# Reading a Helical Surface with Acidic Edges: A Minibinder for a MazG Domain

The target is the putative catalytic core domain of a MazG-type NTP pyrophosphohydrolase from Cyanophyceae. The surface considered here is built from helices, and it poses a mixed chemical problem. Leucine, isoleucine, valine and alanine offer oily ground, while glutamate and aspartate crowd around them, with a few lysines, threonines and a histidine between. A binder must cover the grease without burying unpaired charge.

The binder is a 90-residue minibinder, and its helices 1, 2 and 3 all reach the target. Each mutant is compared with the incumbent, the best design so far, which at first is the starting design. Both the structures and the verdicts on binding are computed; nothing here has been measured.

Target sequence: MDISDHTSFIKSSTLQTLIAELGEECQTVIQLLDKIKTGNSLSDSKKLDILAELLAVIIHLQTHCGEDLQTLIAEELEQLPDTELSD

Starting binder sequence: NQLLEKLLKALLKLLADIRKNQRAFRGESPEEFETEIEQLKALRNIFERRKDATDDDEEAKEAYKKIIEALDEVIEAFEEAMEIAIAKQQ

The two are predicted to dock like this:
Amino acid sequence: MDISDHTSFIKSSTLQTLIAELGEECQTVIQLLDKIKTGNSLSDSKKLDILAELLAVIIHLQTHCGEDLQTLIAEELEQLPDTELSD
Amino acid sequence: NQLLEKLLKALLKLLADIRKNQRAFRGESPEEFETEIEQLKALRNIFERRKDATDDDEEAKEAYKKIIEALDEVIEAFEEAMEIAIAKQQ
């Protein structure tokens, strides 16, 4: 689902962009995990290629998930009316 | 092969994001950059060995070469990002 256009309760345009980019990377990870689940018969070379791509994507995810993203999420939380939100 | 093409695309996307602007450095510390650089270098070494072991398949050798070149550019971009992060802390 595309978050960047019209469903977002996120005020920060920077955070909206980061969430969209994060979502794309997460979908790539899910596809790679599916290949791992179904790839028992693959050659060792192909298994290594899948794991290499996974490592590259995980490194990319790490760059998305730094303190800036955490801070922007925390700032959006502060804009909500109650610090004891349960939803 | 298709798996190597997907890896290349992932590396080029990572490179593009690192080069764009300061969002690519989203609060990473120099220590986090060092870890990522070490992981990328280890991956580079694996593909270098594969390239050297591939004598009779020019298409595979070229694919490995492209991956190594992309890894070198990503590593360089991460090293530059780390230098910027170090300077900001001081």

## 1. Lys6, Asp17 and Glu36

The first mutant combines lysine 6 to arginine, aspartate 17 to phenylalanine and glutamate 36 to serine. In the incumbent, Lys6 on helix 1 sits near the target's Lys35, a like charge. Asp17, also on helix 1, hydrogen-bonds to target His60, and Glu36 on helix 2 packs against Ile59 and Gln62.

Relative to the incumbent, binding is predicted to deteriorate. The mutant's model is too uncertain to show new contacts. Phenylalanine cannot replace aspartate's side-chain hydrogen bond, which may contribute. The incumbent stays.

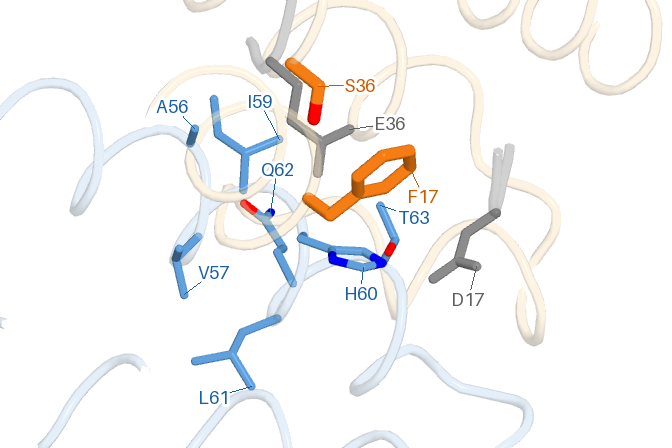
Asp17 to phenylalanine and Glu36 to serine, laid onto the earlier pose, with the old side chains gray, the new ones orange and target residues including Ile59, His60 and Gln62 blue. Each close-up shows one of several predicted models, with close polar atoms joined by dashes; some don't hold up in repeat predictions, and the text doesn't count them.

## 2. Leu3, Arg23 and Leu43

This mutant carries leucine 3 to valine, arginine 23 to glutamate and leucine 43 to isoleucine. Leu3 lies on target Lys46, Asp49 and Ile50; Arg23, at the far end of helix 1, grazes Glu21; Leu43 on helix 2 covers Ala52.

For this variant, predicted affinity falls relative to the incumbent, which is kept. No reliable placement emerges for the new side chains. One plausible factor is the reversed charge at position 23, which would set glutamate near the target's own Glu21.

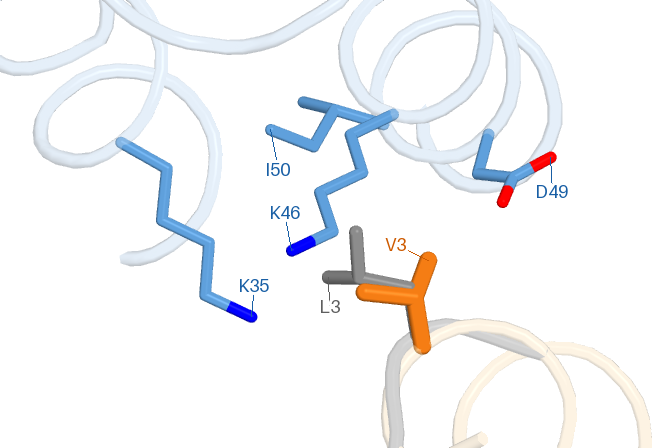
Leu3 to valine, laid onto the earlier pose, near target Lys35, Lys46, Asp49 and Ile50.

## 3. Lys13 and Glu36

Here the replacements are lysine 13 to proline and glutamate 36 to glycine. Lys13, midway along helix 1, forms salt bridges with target Glu24 and Glu25 and packs on His60. Glu36 rests on Ile59 and Gln62.

The variant is predicted to engage the target less strongly than the incumbent does, so the incumbent remains. The new interface cannot be read with confidence. Proline carries no positive charge to answer the two glutamates, and it tends to disrupt helices; either could matter.

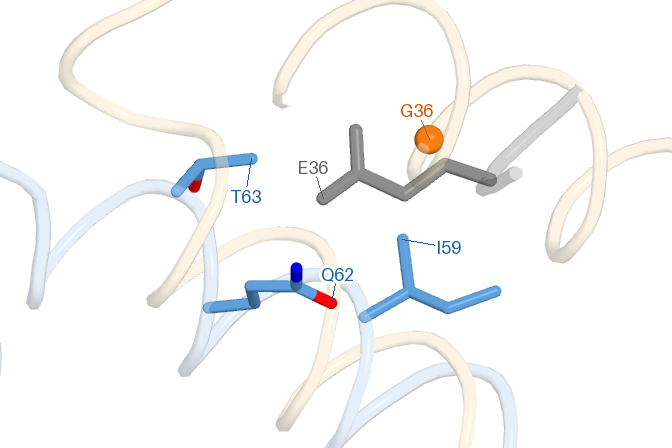
Glu36 to glycine, laid onto the earlier pose, near target Ile59, Gln62 and Thr63.

## 4. Leu7 and Phe47

Two oily residues change: leucine 7 to isoleucine and phenylalanine 47 to valine. Leu7 on helix 1 packs on target Ala52 and Glu53, while Phe47 on helix 2 covers Leu48 and Ala52.

Due to this pair, the interaction is predicted to be undermined, and the incumbent is retained. The model does not settle on an interface. Valine is much smaller than phenylalanine and probably covers less of the oily surface, though the pair cannot be separated.

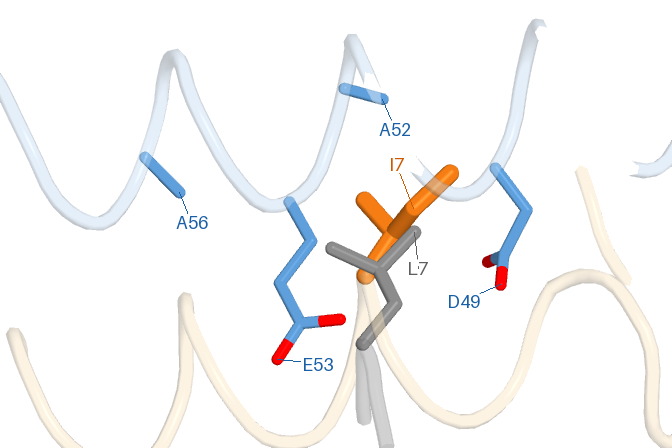
Leu7 to isoleucine, near target Asp49, Ala52, Glu53 and Ala56.

## 5. Glu32

A single replacement, glutamate 32 to glutamine, removes a negative charge from helix 2. The old side chain only grazes target Gln62.

Set against the incumbent, the mutant is predicted to be far better, and it becomes the new incumbent. Yet Gln32 still only skims Gln62, and the packing of Glu28 and Phe78 on Thr63 is lost. The contacts do not explain the gain.

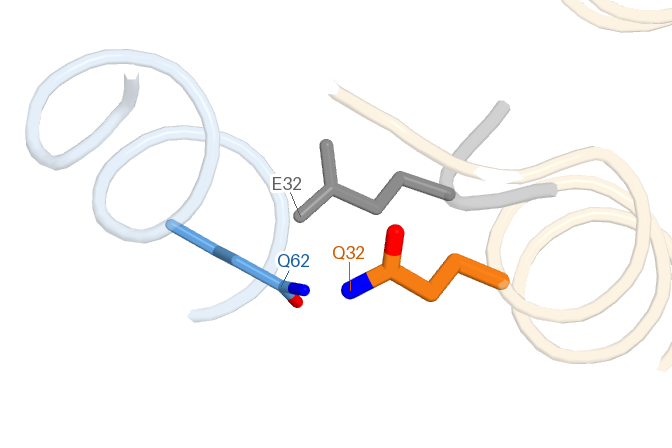
Glu32 to glutamine, near target Gln62.

## 6. Lys6 and Phe25

The next mutant has lysine 6 to serine and phenylalanine 25 to tyrosine. Lys6 still faces the like charge of target Lys35, and Phe25, near the end of helix 1, packs on Thr63.

Relative to the incumbent, binding is predicted to improve, and both replacements are carried forward. Ser6 now hydrogen-bonds to target Glu53, whereas Tyr25 has no steady contact. Relief from the lysine-lysine repulsion may help, but the two changes were not tested apart.

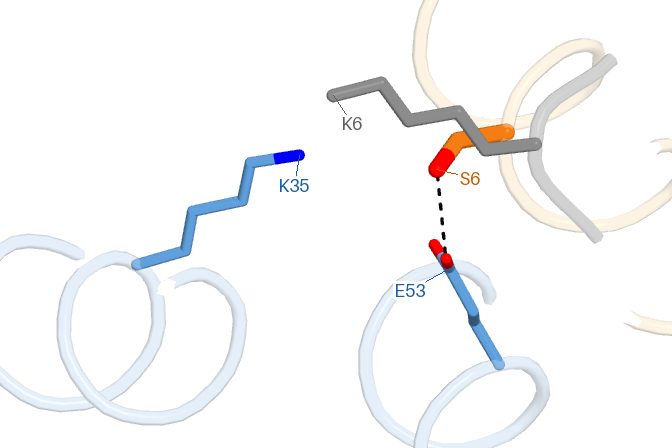
Lys6 to serine, near target Lys35 and Glu53.

## 7. Ala10, Leu40 and Arg50

This mutant joins alanine 10 to serine, leucine 40 to glycine and arginine 50 to phenylalanine. Ala10 brushes target Glu53 and Val57, Leu40 packs on Ile59, and Arg50 hydrogen-bonds to Ser45 and forms a salt bridge with Asp49.

For this variant, predicted affinity falls far below the incumbent's, and the incumbent stands. The modelled pose is unreliable. Phenylalanine cannot pair with Asp49's charge, and glycine has no side chain to cover Ile59; the loss may reflect either or both.

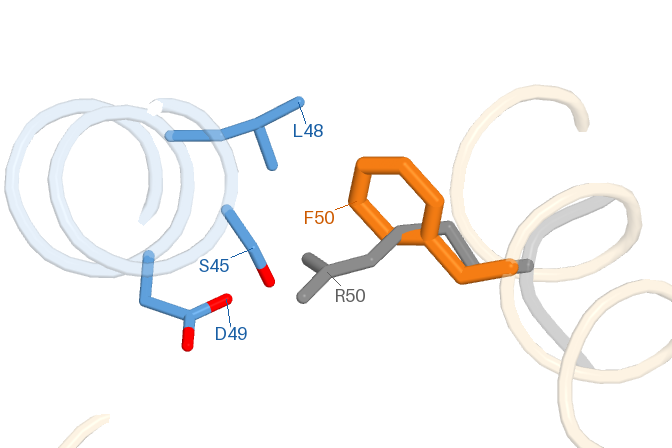
Arg50 to phenylalanine, laid onto the earlier pose, near target Ser45, Leu48 and Asp49.

## 8. Phe78

Phenylalanine 78 to valine is tested alone. Phe78 is on helix 3 and packs on target Ile59.

The variant is predicted to engage the target about as strongly as the incumbent does, and it is not adopted. Val78 makes no steady contact, and Leu3 and Leu4 lose their packing on Lys35 and Asp49 respectively. In exchange, Leu14 packs on Ile59, Arg26 packs on Thr63 and Arg50's side chain hydrogen-bonds to the backbone of Ser45. These gains may offset the losses.

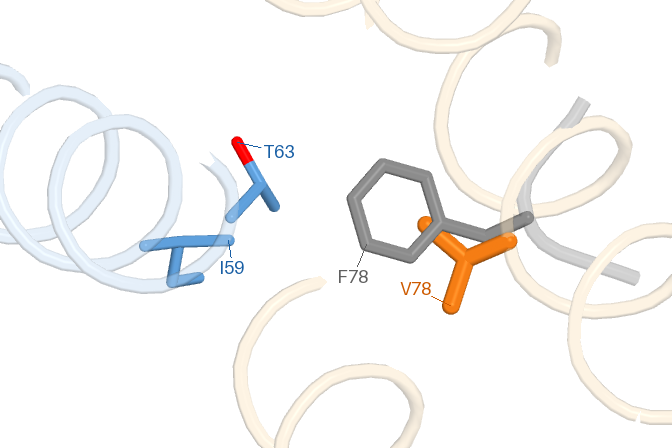
Phe78 to valine, near target Ile59 and Thr63.

## 9. Leu3 and Arg50

The pair is leucine 3 to lysine and arginine 50 to leucine. Leu3 packs on target Lys35, Lys46, Asp49 and Ile50; Arg50 holds Ser45 by a hydrogen bond and Asp49 by a salt bridge.

Due to these replacements, the interaction is predicted to be severely undermined, and the incumbent stays. No trustworthy new contacts can be described. The likely trouble is electrostatic: a lysine arrives beside two target lysines, while Asp49 loses its positive partner.

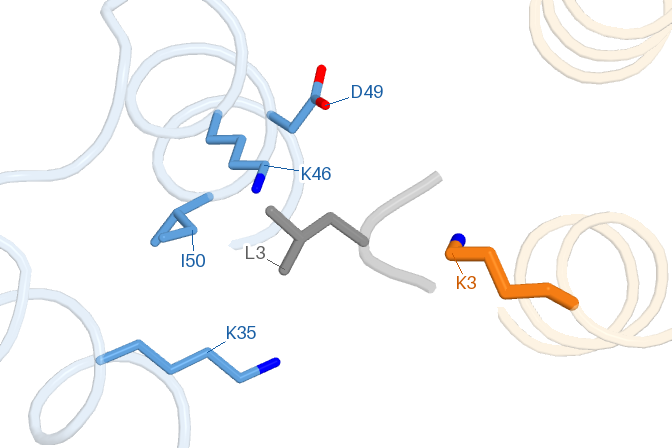
Leu3 to lysine, laid onto the earlier pose, near target Lys35, Lys46, Asp49 and Ile50.

## 10. Ala10, Leu40 and Leu43

Alanine 10 to tyrosine, leucine 40 to tyrosine and leucine 43 to isoleucine come together. Ala10 touches target Glu53 and Val57 lightly, Leu40 packs on Ile59, and Leu43 packs on Ala52.

Measured against the incumbent, the mutant is predicted to be far worse and is set aside. Its binding pose remains unresolved. Two bulky tyrosines may not fit where a small alanine and a leucine sat.

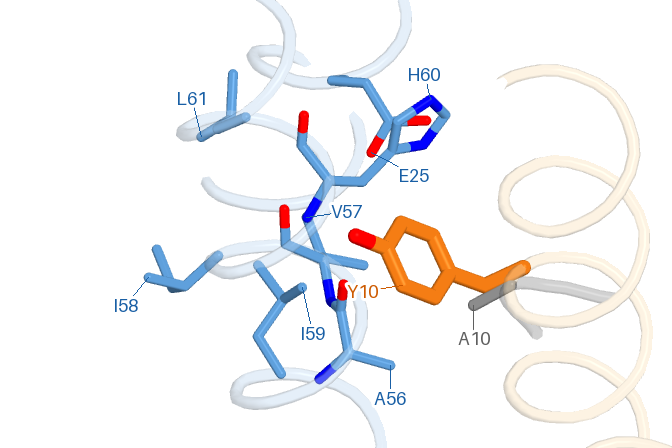
Ala10 to tyrosine, laid onto the earlier pose, near target residues including Ala56, Val57 and His60.

## 11. Leu11, Ala24 and Glu28

This mutant contains leucine 11 to phenylalanine, alanine 24 to histidine and glutamate 28 to histidine. Leu11 grazes target Ala56, Ala24 has no steady contact, and Glu28, in the loop after helix 1, lightly touches Gln62 and Thr63.

Relative to the incumbent, binding is predicted to deteriorate greatly, so nothing is carried forward. Still, Phe11 packs on Ala56, His24 skims several residues including Glu21 and Asp68, and His28 touches what Glu28 did. The listed contacts do not account for the fall.

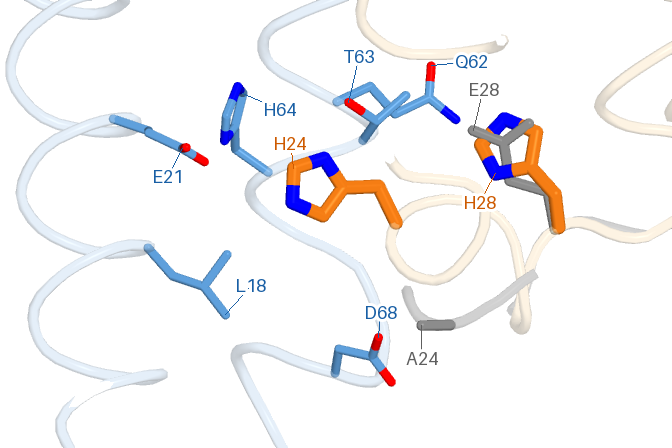
Ala24 to histidine and Glu28 to histidine, near target residues including Glu21, Gln62, Thr63 and Asp68.

## 12. Ala10, Asn21 and Glu28

Three replacements enter: alanine 10 to serine, asparagine 21 to histidine and glutamate 28 to glutamine. Ala10 and Glu28 make only light contacts, with target Glu53 and Val57 and with Gln62 and Thr63 respectively. Asn21 has no steady partner.

For this variant, predicted affinity rises, and it becomes the incumbent. Ser10 hydrogen-bonds to Glu53, His21 hydrogen-bonds to Glu21, and Gln28 packs on Thr63. Polar side chains seem to suit this acidic edge, although the trio's effects are not separated.

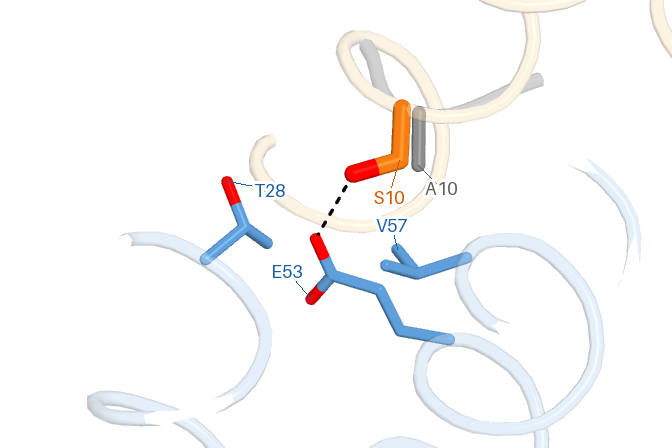
Ala10 to serine, near target Thr28, Glu53 and Val57.

## 13. His21, Arg26 and Gln28

The edits are histidine 21 to phenylalanine, arginine 26 to isoleucine and glutamine 28 to histidine. His21 hydrogen-bonds to target Glu21. Arg26, in the loop, packs on Thr63 and shares a backbone-to-backbone hydrogen bond with Glu67; Gln28 packs on Thr63.

The variant is predicted to engage the target far less strongly than the incumbent does, and the incumbent holds. The resulting arrangement is unclear. Phenylalanine and isoleucine bring oily side chains to a polar, acidic edge, a probable mismatch.

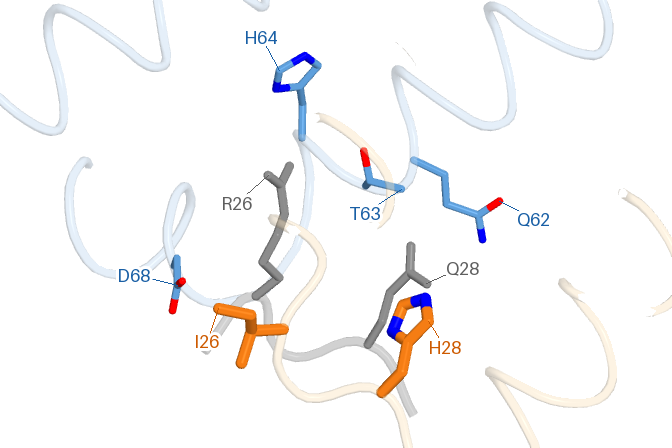
Arg26 to isoleucine and Gln28 to histidine, laid onto the earlier pose, near target Gln62, Thr63, His64 and Asp68.

## 14. Leu4, Leu7 and Arg26

Leucine 4 to phenylalanine, leucine 7 to methionine and arginine 26 to glutamine are combined. Leu4 packs on target Asp49, Leu7 on Ala52 and Glu53, and Arg26 on Thr63, with its backbone bonded to Glu67.

Due to this set, the interaction is predicted to be undermined, and the incumbent remains. Met7 keeps both contacts, but Phe4 merely grazes Asp49 and Gln26 merely grazes Asp68. Glutamine also lacks arginine's positive charge near those acids, a possible cost.

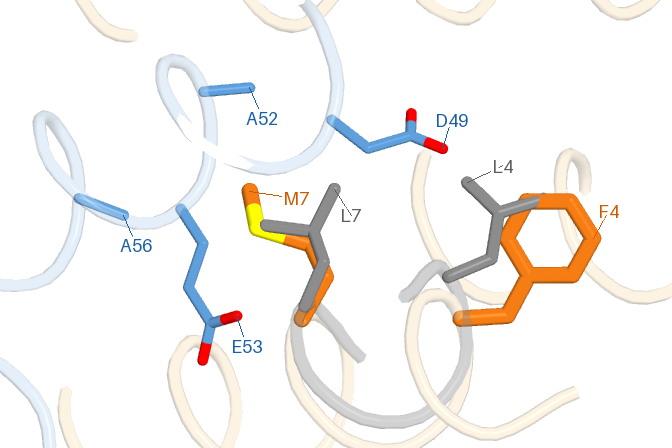
Leu4 to phenylalanine and Leu7 to methionine, near target Asp49, Ala52, Glu53 and Ala56.

## 15. Glu36, Gln39 and Phe78

This mutant has glutamate 36 to aspartate, glutamine 39 to leucine and phenylalanine 78 to tyrosine. Glu36 packs on target Ile59, Gln39 on Leu55, and Phe78 on Ile59 and Thr63.

Compared with the incumbent, the mutant is predicted to be better, and it takes over. Asp36 keeps Ile59 and adds a hydrogen bond to Gln62; Leu39 moves to Ile59; Tyr78 keeps its packing and adds a hydrogen bond to Thr63. Combining oily cover with polar partners plausibly helps, but no single change can claim the gain.

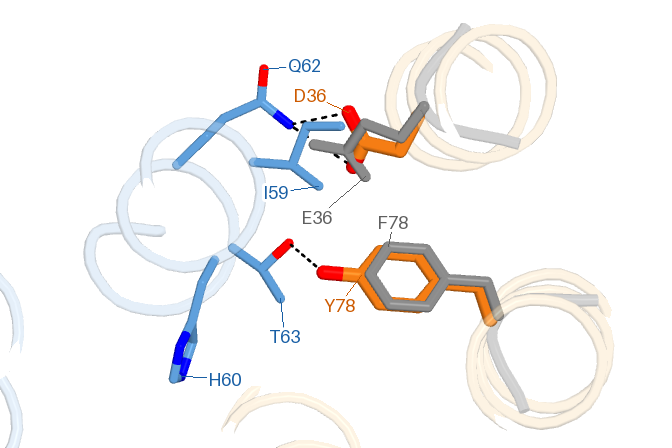
Glu36 to aspartate and Phe78 to tyrosine, near target Ile59, His60, Gln62 and Thr63.

## 16. Leu43

Leucine 43 to isoleucine now appears alone. Leu43 packs on target Ala52 and Leu55.

Relative to the incumbent, binding is predicted to persist essentially unchanged, and the leucine is kept. Ile43 retains Leu55 but loses Ala52, and Arg50 no longer packs on Leu48. The two side chains are equally oily and similar in size, which probably explains the tolerance.

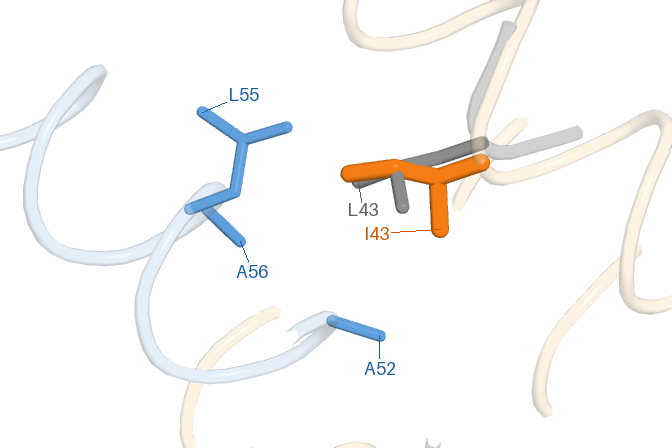
Leu43 to isoleucine, near target Ala52, Leu55 and Ala56.

## 17. Lys13 and Tyr78

Lysine 13 to arginine is paired with tyrosine 78 to tryptophan. Lys13 forms salt bridges with target Glu24 and Glu25; Tyr78 packs on Ile59 and Thr63 and hydrogen-bonds to Thr63.

For this variant, predicted affinity falls, and the incumbent stays. Arg13 keeps the Glu25 salt bridge and gains a hydrogen bond to Thr28, but loses Glu24. Trp78 still packs, without the hydrogen bond, and Gln28 loses Thr63. These lost polar contacts may explain the decline.

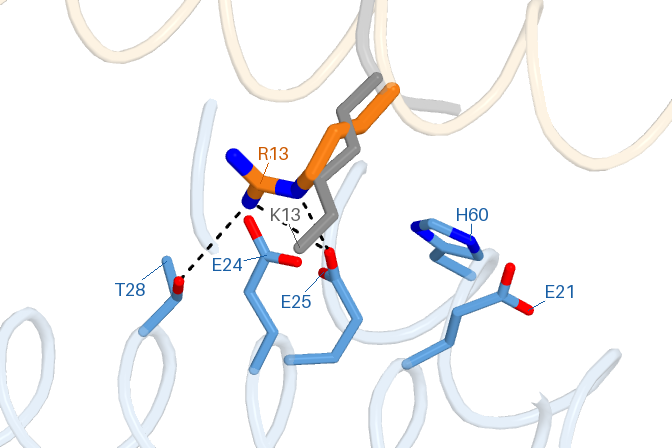
Lys13 to arginine, near target Glu21, Glu24, Glu25, Thr28 and His60.

## 18. Ser6 and Leu43

Serine 6 to tryptophan joins leucine 43 to arginine. Ser6 hydrogen-bonds to target Glu53, and Leu43 packs on Ala52 and Leu55.

The variant is predicted to engage the target far less strongly than the incumbent does, and it is rejected. The new contacts cannot be assigned. Arginine puts a charge against oily Ala52 and Leu55, a likely penalty, while tryptophan is far bulkier than serine.

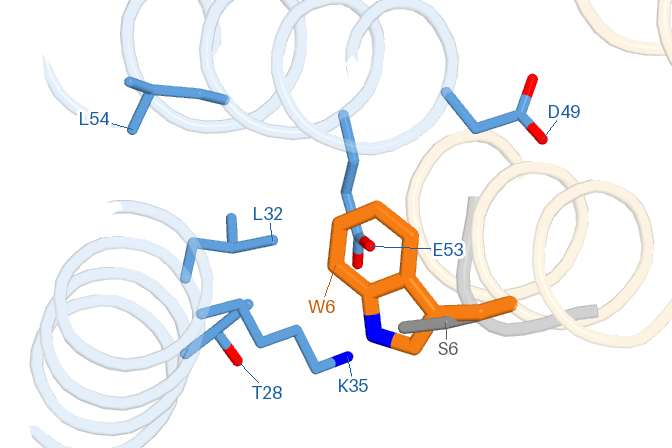
Ser6 to tryptophan, laid onto the earlier pose, near target residues including Lys35, Asp49 and Glu53.

## 19. Leu4, Leu39 and Leu43

The mutant changes three leucines: leucine 4 to valine, leucine 39 to isoleucine and leucine 43 to phenylalanine. They pack on target Asp49, on Ile59, and on Ala52 and Leu55, respectively.

Due to these replacements, the interaction is predicted to be badly undermined, and the incumbent is kept. The model supports no firm account of the new interface. All three newcomers are oily, so altered size and shape may matter more than polarity.

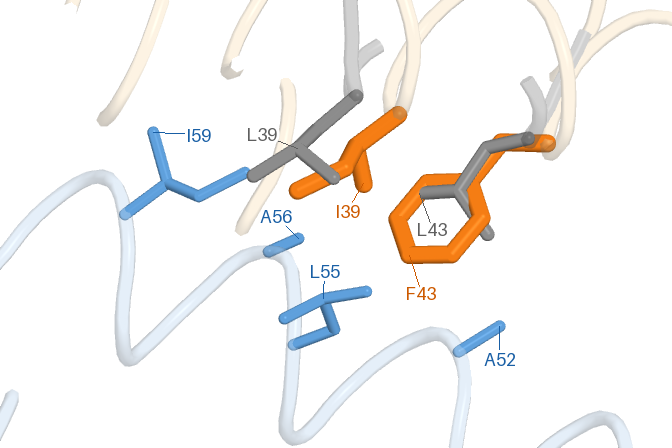
Leu39 to isoleucine and Leu43 to phenylalanine, near target Ala52, Leu55, Ala56 and Ile59.

## The final design

The last incumbent, mutant 15, is the overall best, and is predicted to bind far better than the starting design.

Final binder sequence: NQLLESLLKSLLKLLADIRKHQRAYRGQSPEQFETDIELLKALRNIFERRKDATDDDEEAKEAYKKIIEALDEVIEAYEEAMEIAIAKQQ

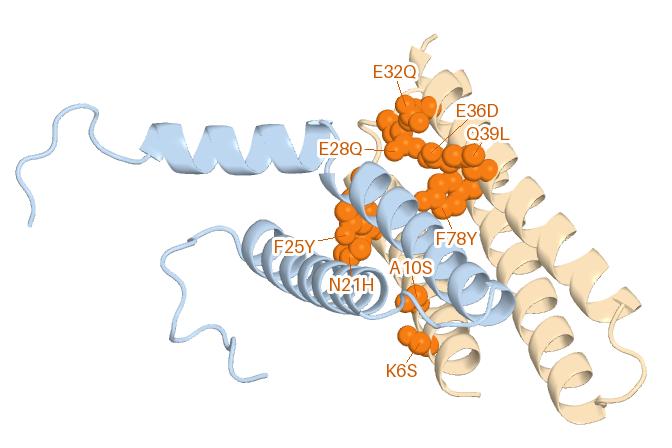
The whole final complex, with the target pale blue, the binder pale orange and the side chains that differ from the start shown as orange spheres.

## What this target wants from a binder

The predictions favor an oily core. Leu3, Leu7, Leu39, Leu40, Leu43, Ile46 and Phe47 cover the target around Leu48, Ile50, Ala52, Leu55 and Ile59. Position 43 accepts isoleucine when changed alone, but arginine and phenylalanine there appear only in sets that fare far worse. Glycine or tyrosine at 40 does too.

Around that core, charge should be matched. Arg50 answers Asp49, and both sets that replace it with an oily residue fare far worse. Lys13 answers Glu24 and Glu25; proline and arginine there each belong to losing pairs. Leu3 is best not exchanged for lysine, given the neighboring target lysines.

Small polar side chains suit positions 6 and 10, beside Glu53. Serine 10 occurs in both a losing and a winning set, so its own effect is uncertain. Bulky residues at either position appear only in losing sets.

Toward Gln62 and Thr63, the predictions favor Gln28, Gln32, Asp36 and Tyr78. Only glutamine 32 is an isolated gain, and its contacts do not explain it. At 78, valine alone matches phenylalanine, so tyrosine's benefit remains unproven. What to avoid, on this evidence, is oily bulk at the acidic edge, charge over the oily core, and loss of the positive partners of the target's acids.